Antibody Fv variants against a Dinophyceae sulfhydryl oxidase

The target is a sulfhydryl oxidase from Dinophyceae: MASLAETNETKDICGAQWLLLWSTAAYAPENPSKDDKVALDIFFNKFQDLCRHGPYAQGYSNALRDHGPAPTSSRRELMLWLCMAENRCRTTAGLATIRCRYSDLMSRWRYADGYL

Starting Fv, numbered sequentially along each chain: VH: QVQLQQSDAELVKPGASVKISCKASGYTFNEDFMHWAKQKPEQGLEWIGYIFAEEGNIKYNEKFKGKATLTADKSSSTAYMQLNSLTSEDSAVYFCKRLEISHWGQGTTLTVSS VL: DIQMTQSPASLSVSVGETVTITCRASENIFDRLAWYQQKQGKSPQLLVYAGSKLADGVPSRFSGSGSGTQYSLKINSLQSEDFGSYYCQHNRFFIATFGGGTRLEIK

A model of the two together, with the target as the first chain:
Amino acid sequence: MASLAETNETKDICGAQWLLLWSTAAYAPENPSKDDKVALDIFFNKFQDLCRHGPYAQGYSNALRDHGPAPTSSRRELMLWLCMAENRCRTTAGLATIRCRYSDLMSRWRYADGYL
Amino acid sequence: QVQLQQSDAELVKPGASVKISCKASGYTFNEDFMHWAKQKPEQGLEWIGYIFAEEGNIKYNEKFKGKATLTADKSSSTAYMQLNSLTSEDSAVYFCKRLEISHWGQGTTLTVSS
Amino acid sequence: DIQMTQSPASLSVSVGETVTITCRASENIFDRLAWYQQKQGKSPQLLVYAGSKLADGVPSRFSGSGSGTQYSLKINSLQSEDFGSYYCQHNRFFIATFGGGTRLEIK
């Protein structure tokens, strides 16, 4: 969907938030270094939910409250956690959940390694 | 309403194995983490590990590798923990726990005595 | 692994008193600390998460504080229902480690 980087317009702050969360998780190192773990931990676990309206309103902060903290020991754990967090939001909003399979999530949110 | 119903107390002999169950309801079991903890009488709690049922992703506390085996049955929304080669040191209450900061099962008391 | 040291191990106090229980981690846990209350024969119940946030339904006489490696649970004006065992737990890196517990007994 159109983002600030694509059009310089804000059309969906909740969508932009979740795109950022998913992209950051998917492009995390598979096995983060100690410094990377600290950075990811601060990012995911101190992230302030910007989504105030619509079906996902406050969904990330609620997921952190109920299911947190987000794990940062591996990309796999982080991706599965974020999928669970999105499903928490979806369930609260009365929306269908998504299946949390790592390979599916990676295909959705990350270009293949060696992209040229 | 989220509920975690564990199997009944067990009395077993040293050297045996036991399988403790935790049946979940009221949430999406397959897309969530299930943790297990051990509490010895009059002592603290120890984390055993977790399983993520949909992916089959499992992590163990190093202390419990080889002692505990975590499995899950997605169709029945039931997590299992098998404890092998039981000794008196394994006598404890074992809890399943849905998340780090929320719902706990009622506990399963395991007594290992000769 | 991150070690958790909880003190005191036991405490004998009267109704109406104020108590403080402490937990020290061997390294920074970045507020990834929960406090639980456990009554005899029951499963633990969450009191505080994220170091200082009160769980739903927990009386305001309970409070958590601290940062880094040192955290405290304070109970103001103890009530008779507050006696039992208390545990801290860190979950940094999705690894749960519990403190040794504090038995809070009536004097």

All structures and binding outcomes here are computed predictions, not measurements.

1. Predicted affinity following VH Y50R and VL F30R/R92K turns out much lower. VH Y50 originally hydrogen-bonds to target E77, while the two VL residues only graze the target near D41. The variant cannot be placed reliably, so the responsible replacement is unknown.

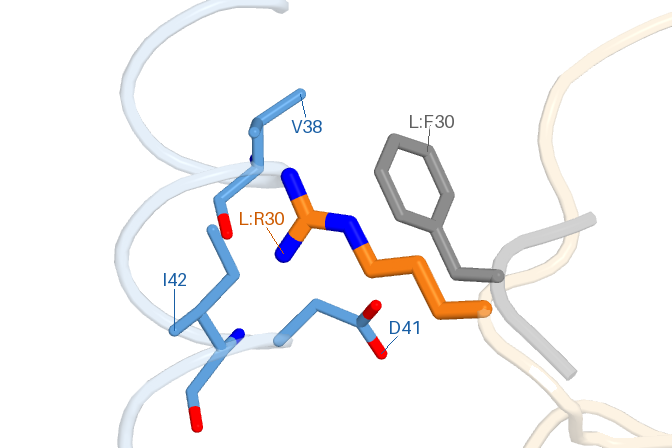
VL F30R near target V38, D41 and I42, overlaid on the earlier pose, with the old side chain gray, the new one orange and the target blue. Dashes in these pictures mark polar contacts in a single prediction; the discussion ignores those that don't recur across predictions.

2. Carrying VH R98N/I101L and VL D31R, the Fv is probably a much weaker binder than the starting design. Beforehand, VH R98 brushes target H67, VH I101 rests against target D66, and VL D31 forms a salt bridge with target K46. Reversing that charge could cause repulsion, but there is no dependable model to confirm it.

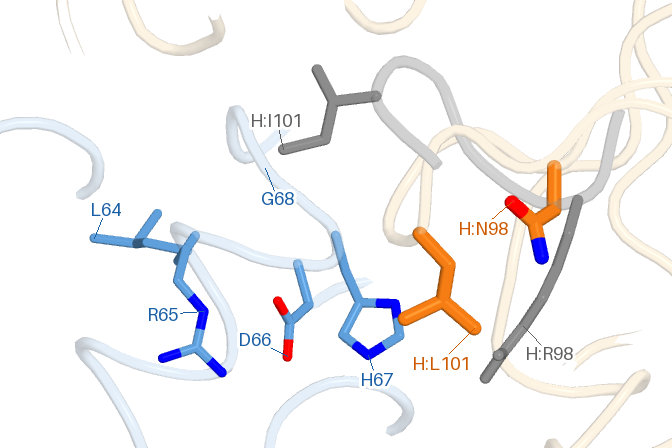
VH R98N/I101L beside target residues L64 to G68, overlaid on the earlier pose.

3. In CDR-H1, VH F33Y is predicted to impair binding severely. The phenylalanine lies against target L80, W81 and M84. The variant's position is uncertain, but this nonpolar patch may have no room or partner for an added hydroxyl.

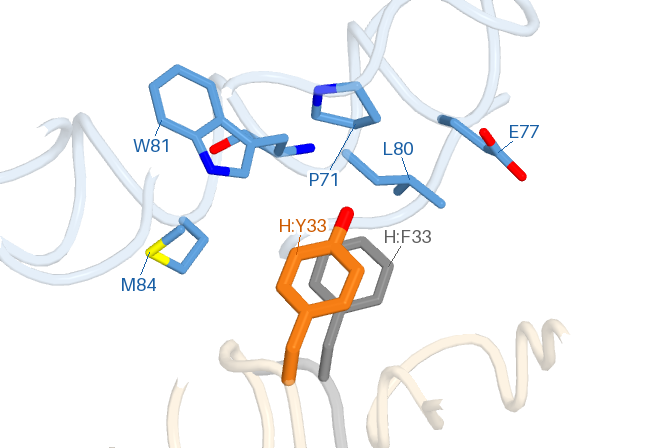
VH F33Y with target E77, L80, W81 and M84.

4. Computed affinity following VL R32Y turns out much higher. The arginine in CDR-L1 forms a salt bridge with target D41 and touches N45 and P69. Tyrosine gives up the bridge, keeps the other contacts and hydrogen-bonds to target N45, while VH I101 loses contact with target D66. A rigid ring plausibly fits against the proline better than a flexible charged chain. This becomes the best design so far.

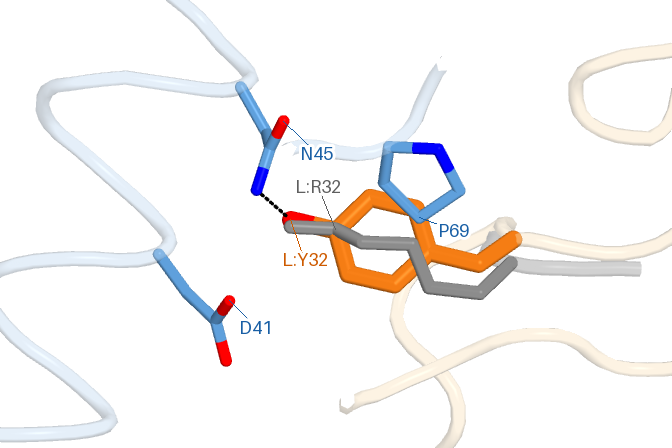
VL R32Y with target D41, N45 and P69.

5. With VH F33P, the Fv is probably a far weaker binder than the best design so far. Proline reaches target M84 but not L80 or W81, and contacts shift in both chains. Together with the tyrosine result, this suggests a close fit for phenylalanine.

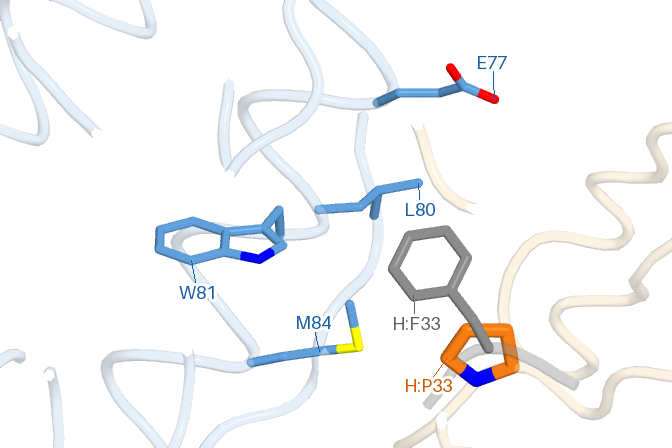
VH F33P with target E77, L80, W81 and M84.

6. Introduced together, VH S102D and VL D31I/F93R sharply impair modeled binding. VL I31 cannot keep the salt bridge to target K46, and VL R93 only skims target K37, where phenylalanine had packed. VH position 102 makes no stable contact in either form. Losing the bridge and placing arginine near a lysine may both contribute.

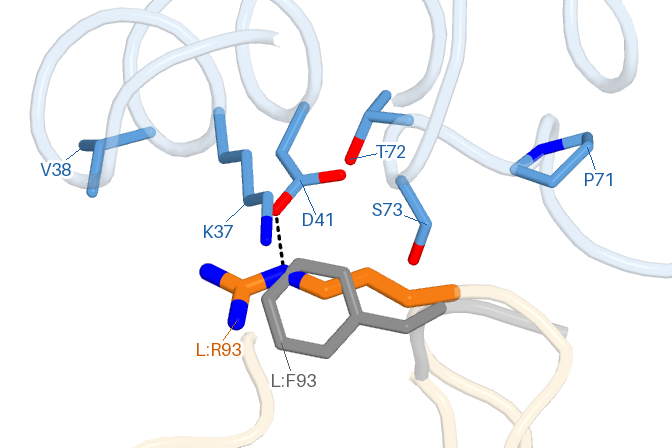
VL F93R with target K37, V38, D41 and P71 to S73.

7. Predicted affinity after VH E55Y is much lower. This CDR-H2 glutamate pairs with target R76, hydrogen-bonds to the target Y102 backbone and touches L80. No reliable complex emerges for tyrosine, which is bulkier and cannot supply the negative charge.

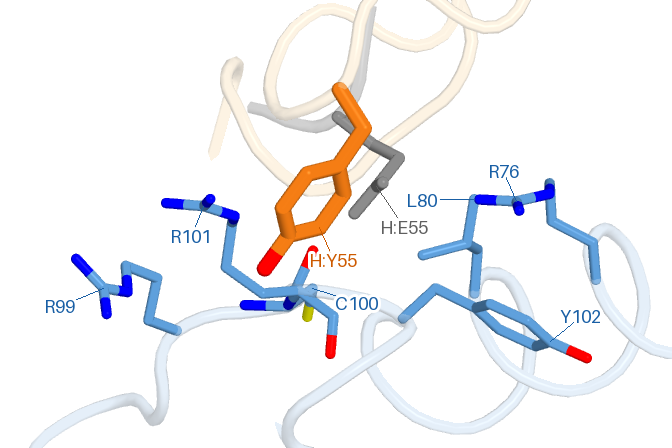
VH E55Y near target R76, L80 and Y102, overlaid on the earlier pose.

8. Carrying VL D31G/Y32H/Y49K, the Fv probably binds far more weakly than the best design so far. The replaced residues contact target K46, N45/P69 and R65, respectively. A lysine facing target R65 could be unfavorable, but the pose is unresolved and the effects cannot be separated.

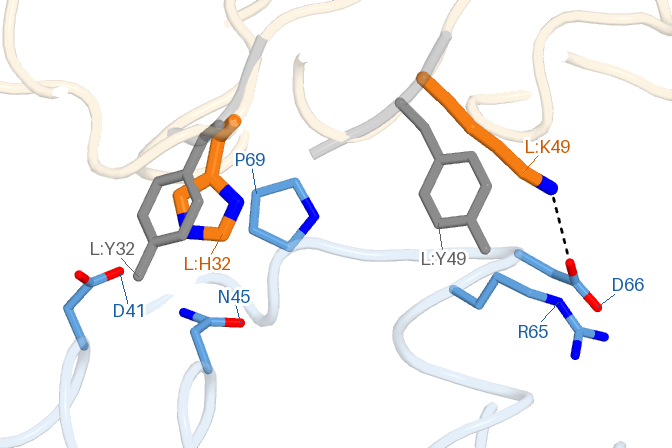
VL Y32H/Y49K with target N45, R65 and P69.

9. On its own, VH D32E has essentially no effect on predicted binding. The longer acid keeps the contact with target M84 and also reaches H67, to no evident benefit. Aspartate is retained.

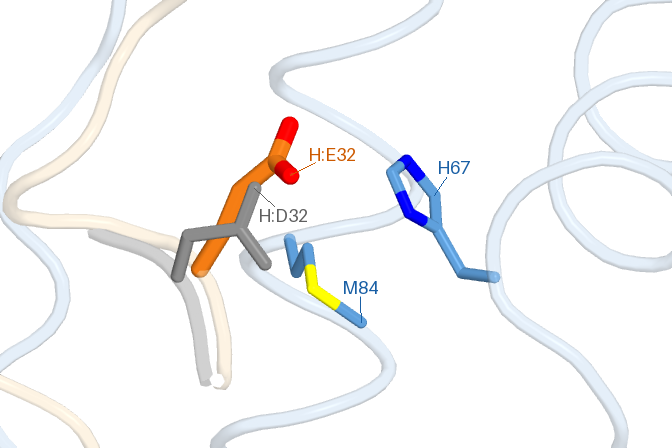
VH D32E with target H67 and M84.

10. Modeled affinity following VH N57Y/K59N/R98D turns out lower. VH Y57 extends from target L80 to R76 and E77, but VH N59 loses the salt bridge to target E77, and VH D98 loses a faint contact with target H67. VH E31 also releases target R99 and C100. These losses may outweigh the gains, which include a salt bridge from VH D32 to target R88.

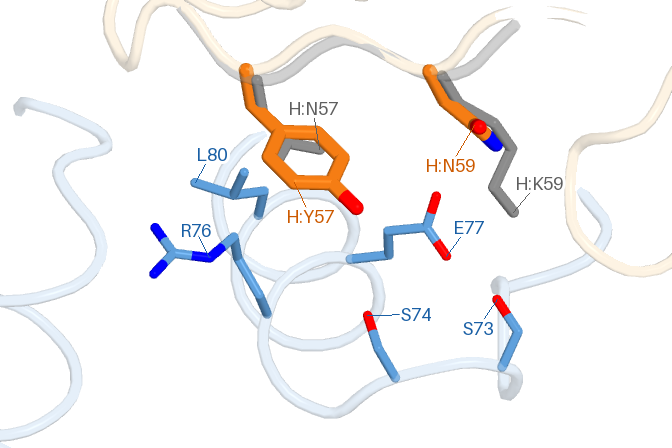
VH N57Y/K59N with target R76, E77 and L80.

11. With VH E31N/N57Y/L99T, the Fv is probably a stronger binder than the best design so far. VH N31 gives up contact with target R99 but hydrogen-bonds to the backbone of I98 as well as C100, plausibly because an amide can both donate and accept. VH Y57 leans on target R76 instead of L80. VH T99 settles against target H67 and M84, whereas the leucine by this stage only grazes D66 and H67. No replacement can be credited alone, and all three are carried forward.

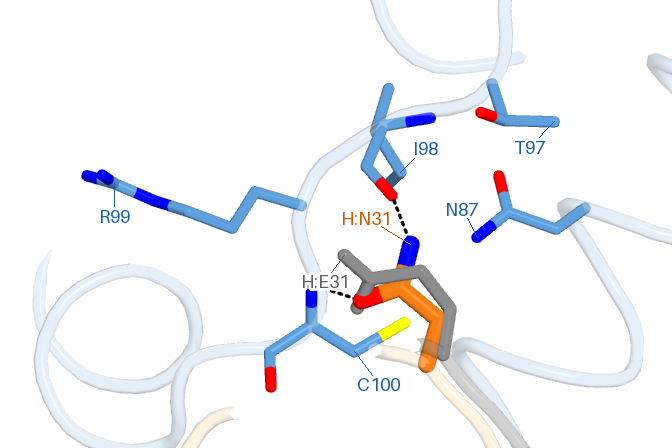
VH E31N with target N87 and T97 to C100.

12. In CDR-H3, VH T99V leaves predicted binding about the same. Valine, similar in shape, keeps the contact with target H67 but not M84. The hydroxyl therefore seems dispensable, though threonine stays.

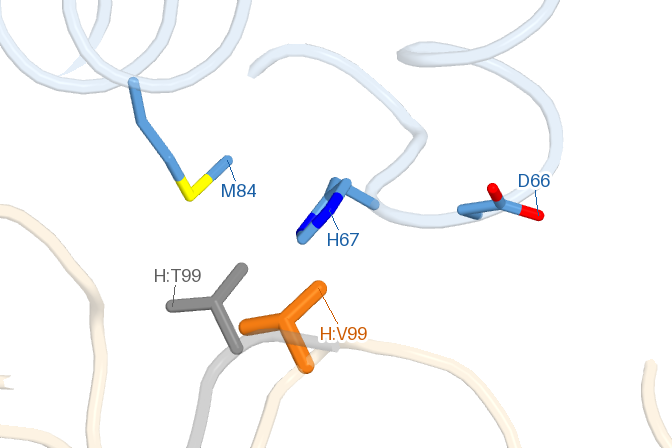
VH T99V with target D66, H67 and M84.

13. Computed affinity following VH E100G turns out higher. The glutamate sits against target D66, a like charge, whereas glycine makes little contact. VH T99 gains a backbone hydrogen bond to target H67 and VH I101 regains D66, although VH F33 and T99 lose target M84. Relief of repulsion and a more flexible loop are both plausible causes. This is now the best design so far.

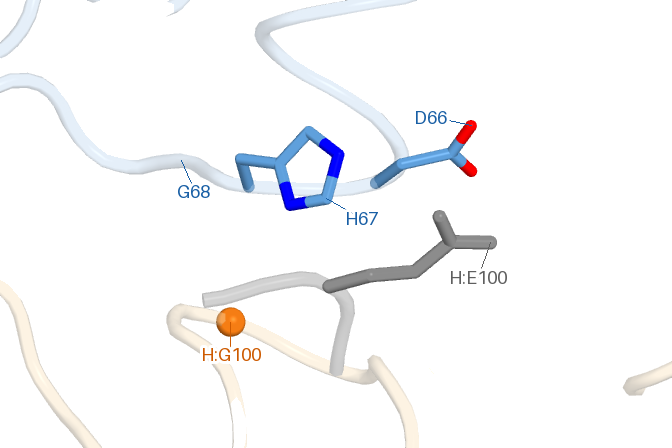
VH E100G with target D66, H67 and G68, the earlier binder overlaid on the new pose.

14. Carrying VH D32L, the Fv is probably a much weaker binder than the best design so far. Leucine still touches target M84, but VH F33 loses target W81, and the backbone hydrogen bonds from VH T99 and I101 to target H67 and D66 disappear. The nonpolar residue appears to disturb its neighbors.

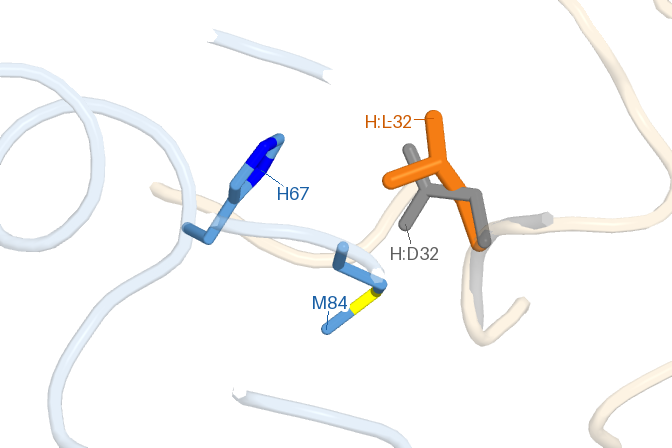
VH D32L with target H67 and M84.

15. In combination, VH F52E/A53P and VL N91Y greatly impair predicted binding. VH E52 largely loses the ring's contacts with target L80 and C100, and VH P53, like alanine, makes no lasting contact. VL Y91 touches target G68 and P69 but lacks the asparagine's hydrogen bond to the G68 backbone. VH N31 also shifts from target I98 and C100 to N87.

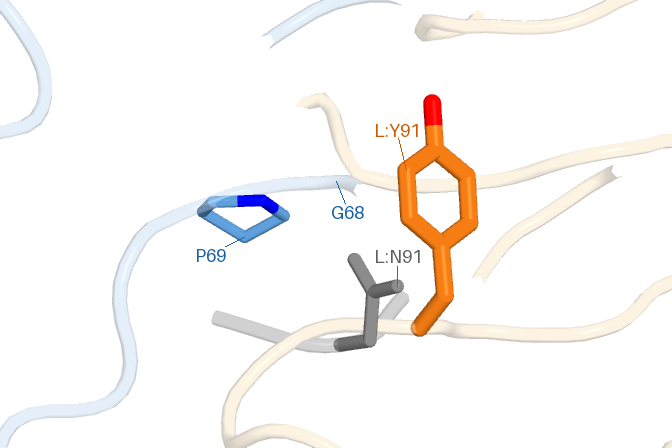
VL N91Y with target G68 and P69.

16. Predicted affinity following VH F52E alone is lower. Glutamate is a poor match for nonpolar target L80 and C100 and scarcely touches them, and VH N31 again loses its hydrogen bonds to the target backbone. The decline is smaller than in variant 15, suggesting that VH A53P, VL N91Y or both add a cost there.

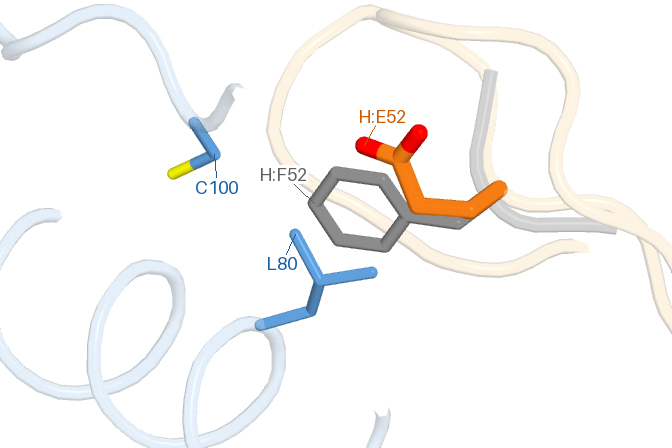
VH F52E with target L80 and C100.

17. With VH D32W, the Fv probably binds far more weakly than the best design so far. Tryptophan reaches target H67 as well as M84, as glutamate did. As with leucine, however, VH F33 loses target W81 and VH T99 loses its hydrogen bond to target H67. The position seems to prefer an acid to a hydrophobic side chain.

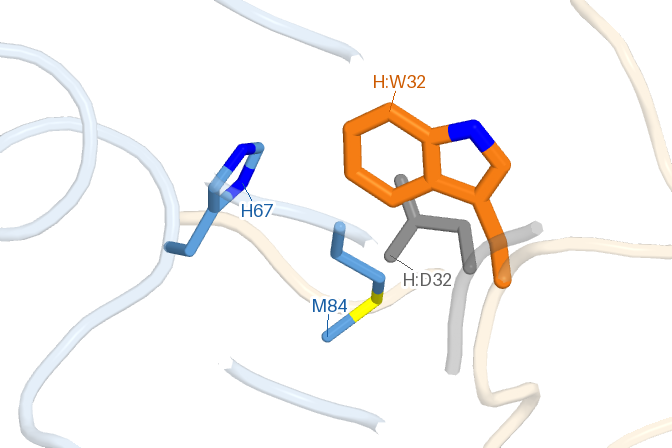
VH D32W with target H67 and M84.

The best design overall is variant 13, carrying VH E31N/N57Y/L99T/E100G and VL R32Y. It has a confidently modeled interface and is predicted to bind much more strongly than the starting Fv.

Final sequence: VH: QVQLQQSDAELVKPGASVKISCKASGYTFNNDFMHWAKQKPEQGLEWIGYIFAEEGYIKYNEKFKGKATLTADKSSSTAYMQLNSLTSEDSAVYFCKRTGISHWGQGTTLTVSS VL: DIQMTQSPASLSVSVGETVTITCRASENIFDYLAWYQQKQGKSPQLLVYAGSKLADGVPSRFSGSGSGTQYSLKINSLQSEDFGSYYCQHNRFFIATFGGGTRLEIK

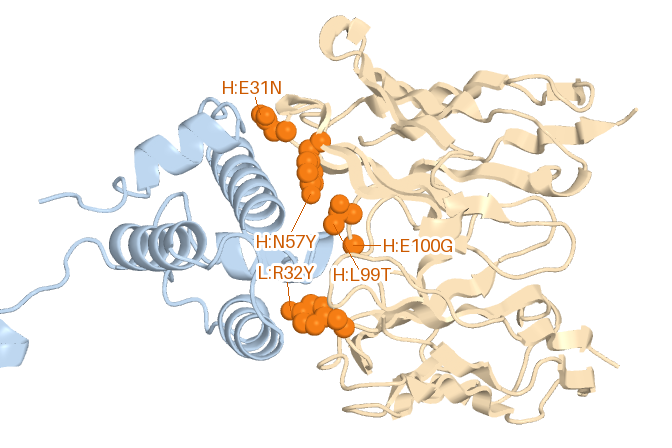
The final complex, with the target pale blue, the binder pale orange and the replaced side chains as orange spheres.

The predictions favor phenylalanines at VH 33 and 52 to cover target L80, W81 and C100, and tyrosine at VL 32 against target N45 and P69. Around these, they favor complementary charges, most clearly VH E55 against target R76. The final model also pairs VH E54 with target R99 and R101, VH K59 with E77, and VL R92 with D41, though none of these is tested alone. Target backbone is met by the amides of VH N31 and VL N91, and by a CDR-H3 with threonine or valine at VH 99 and glycine at VH 100.

The predictions argue against an acid at VH 100 beside target D66, glutamate at VH 52, tyrosine or proline at VH 33, tyrosine at VH 55, and leucine or tryptophan at VH 32. VL D31, near target K46, is also worth keeping, although it is only ever replaced alongside other residues.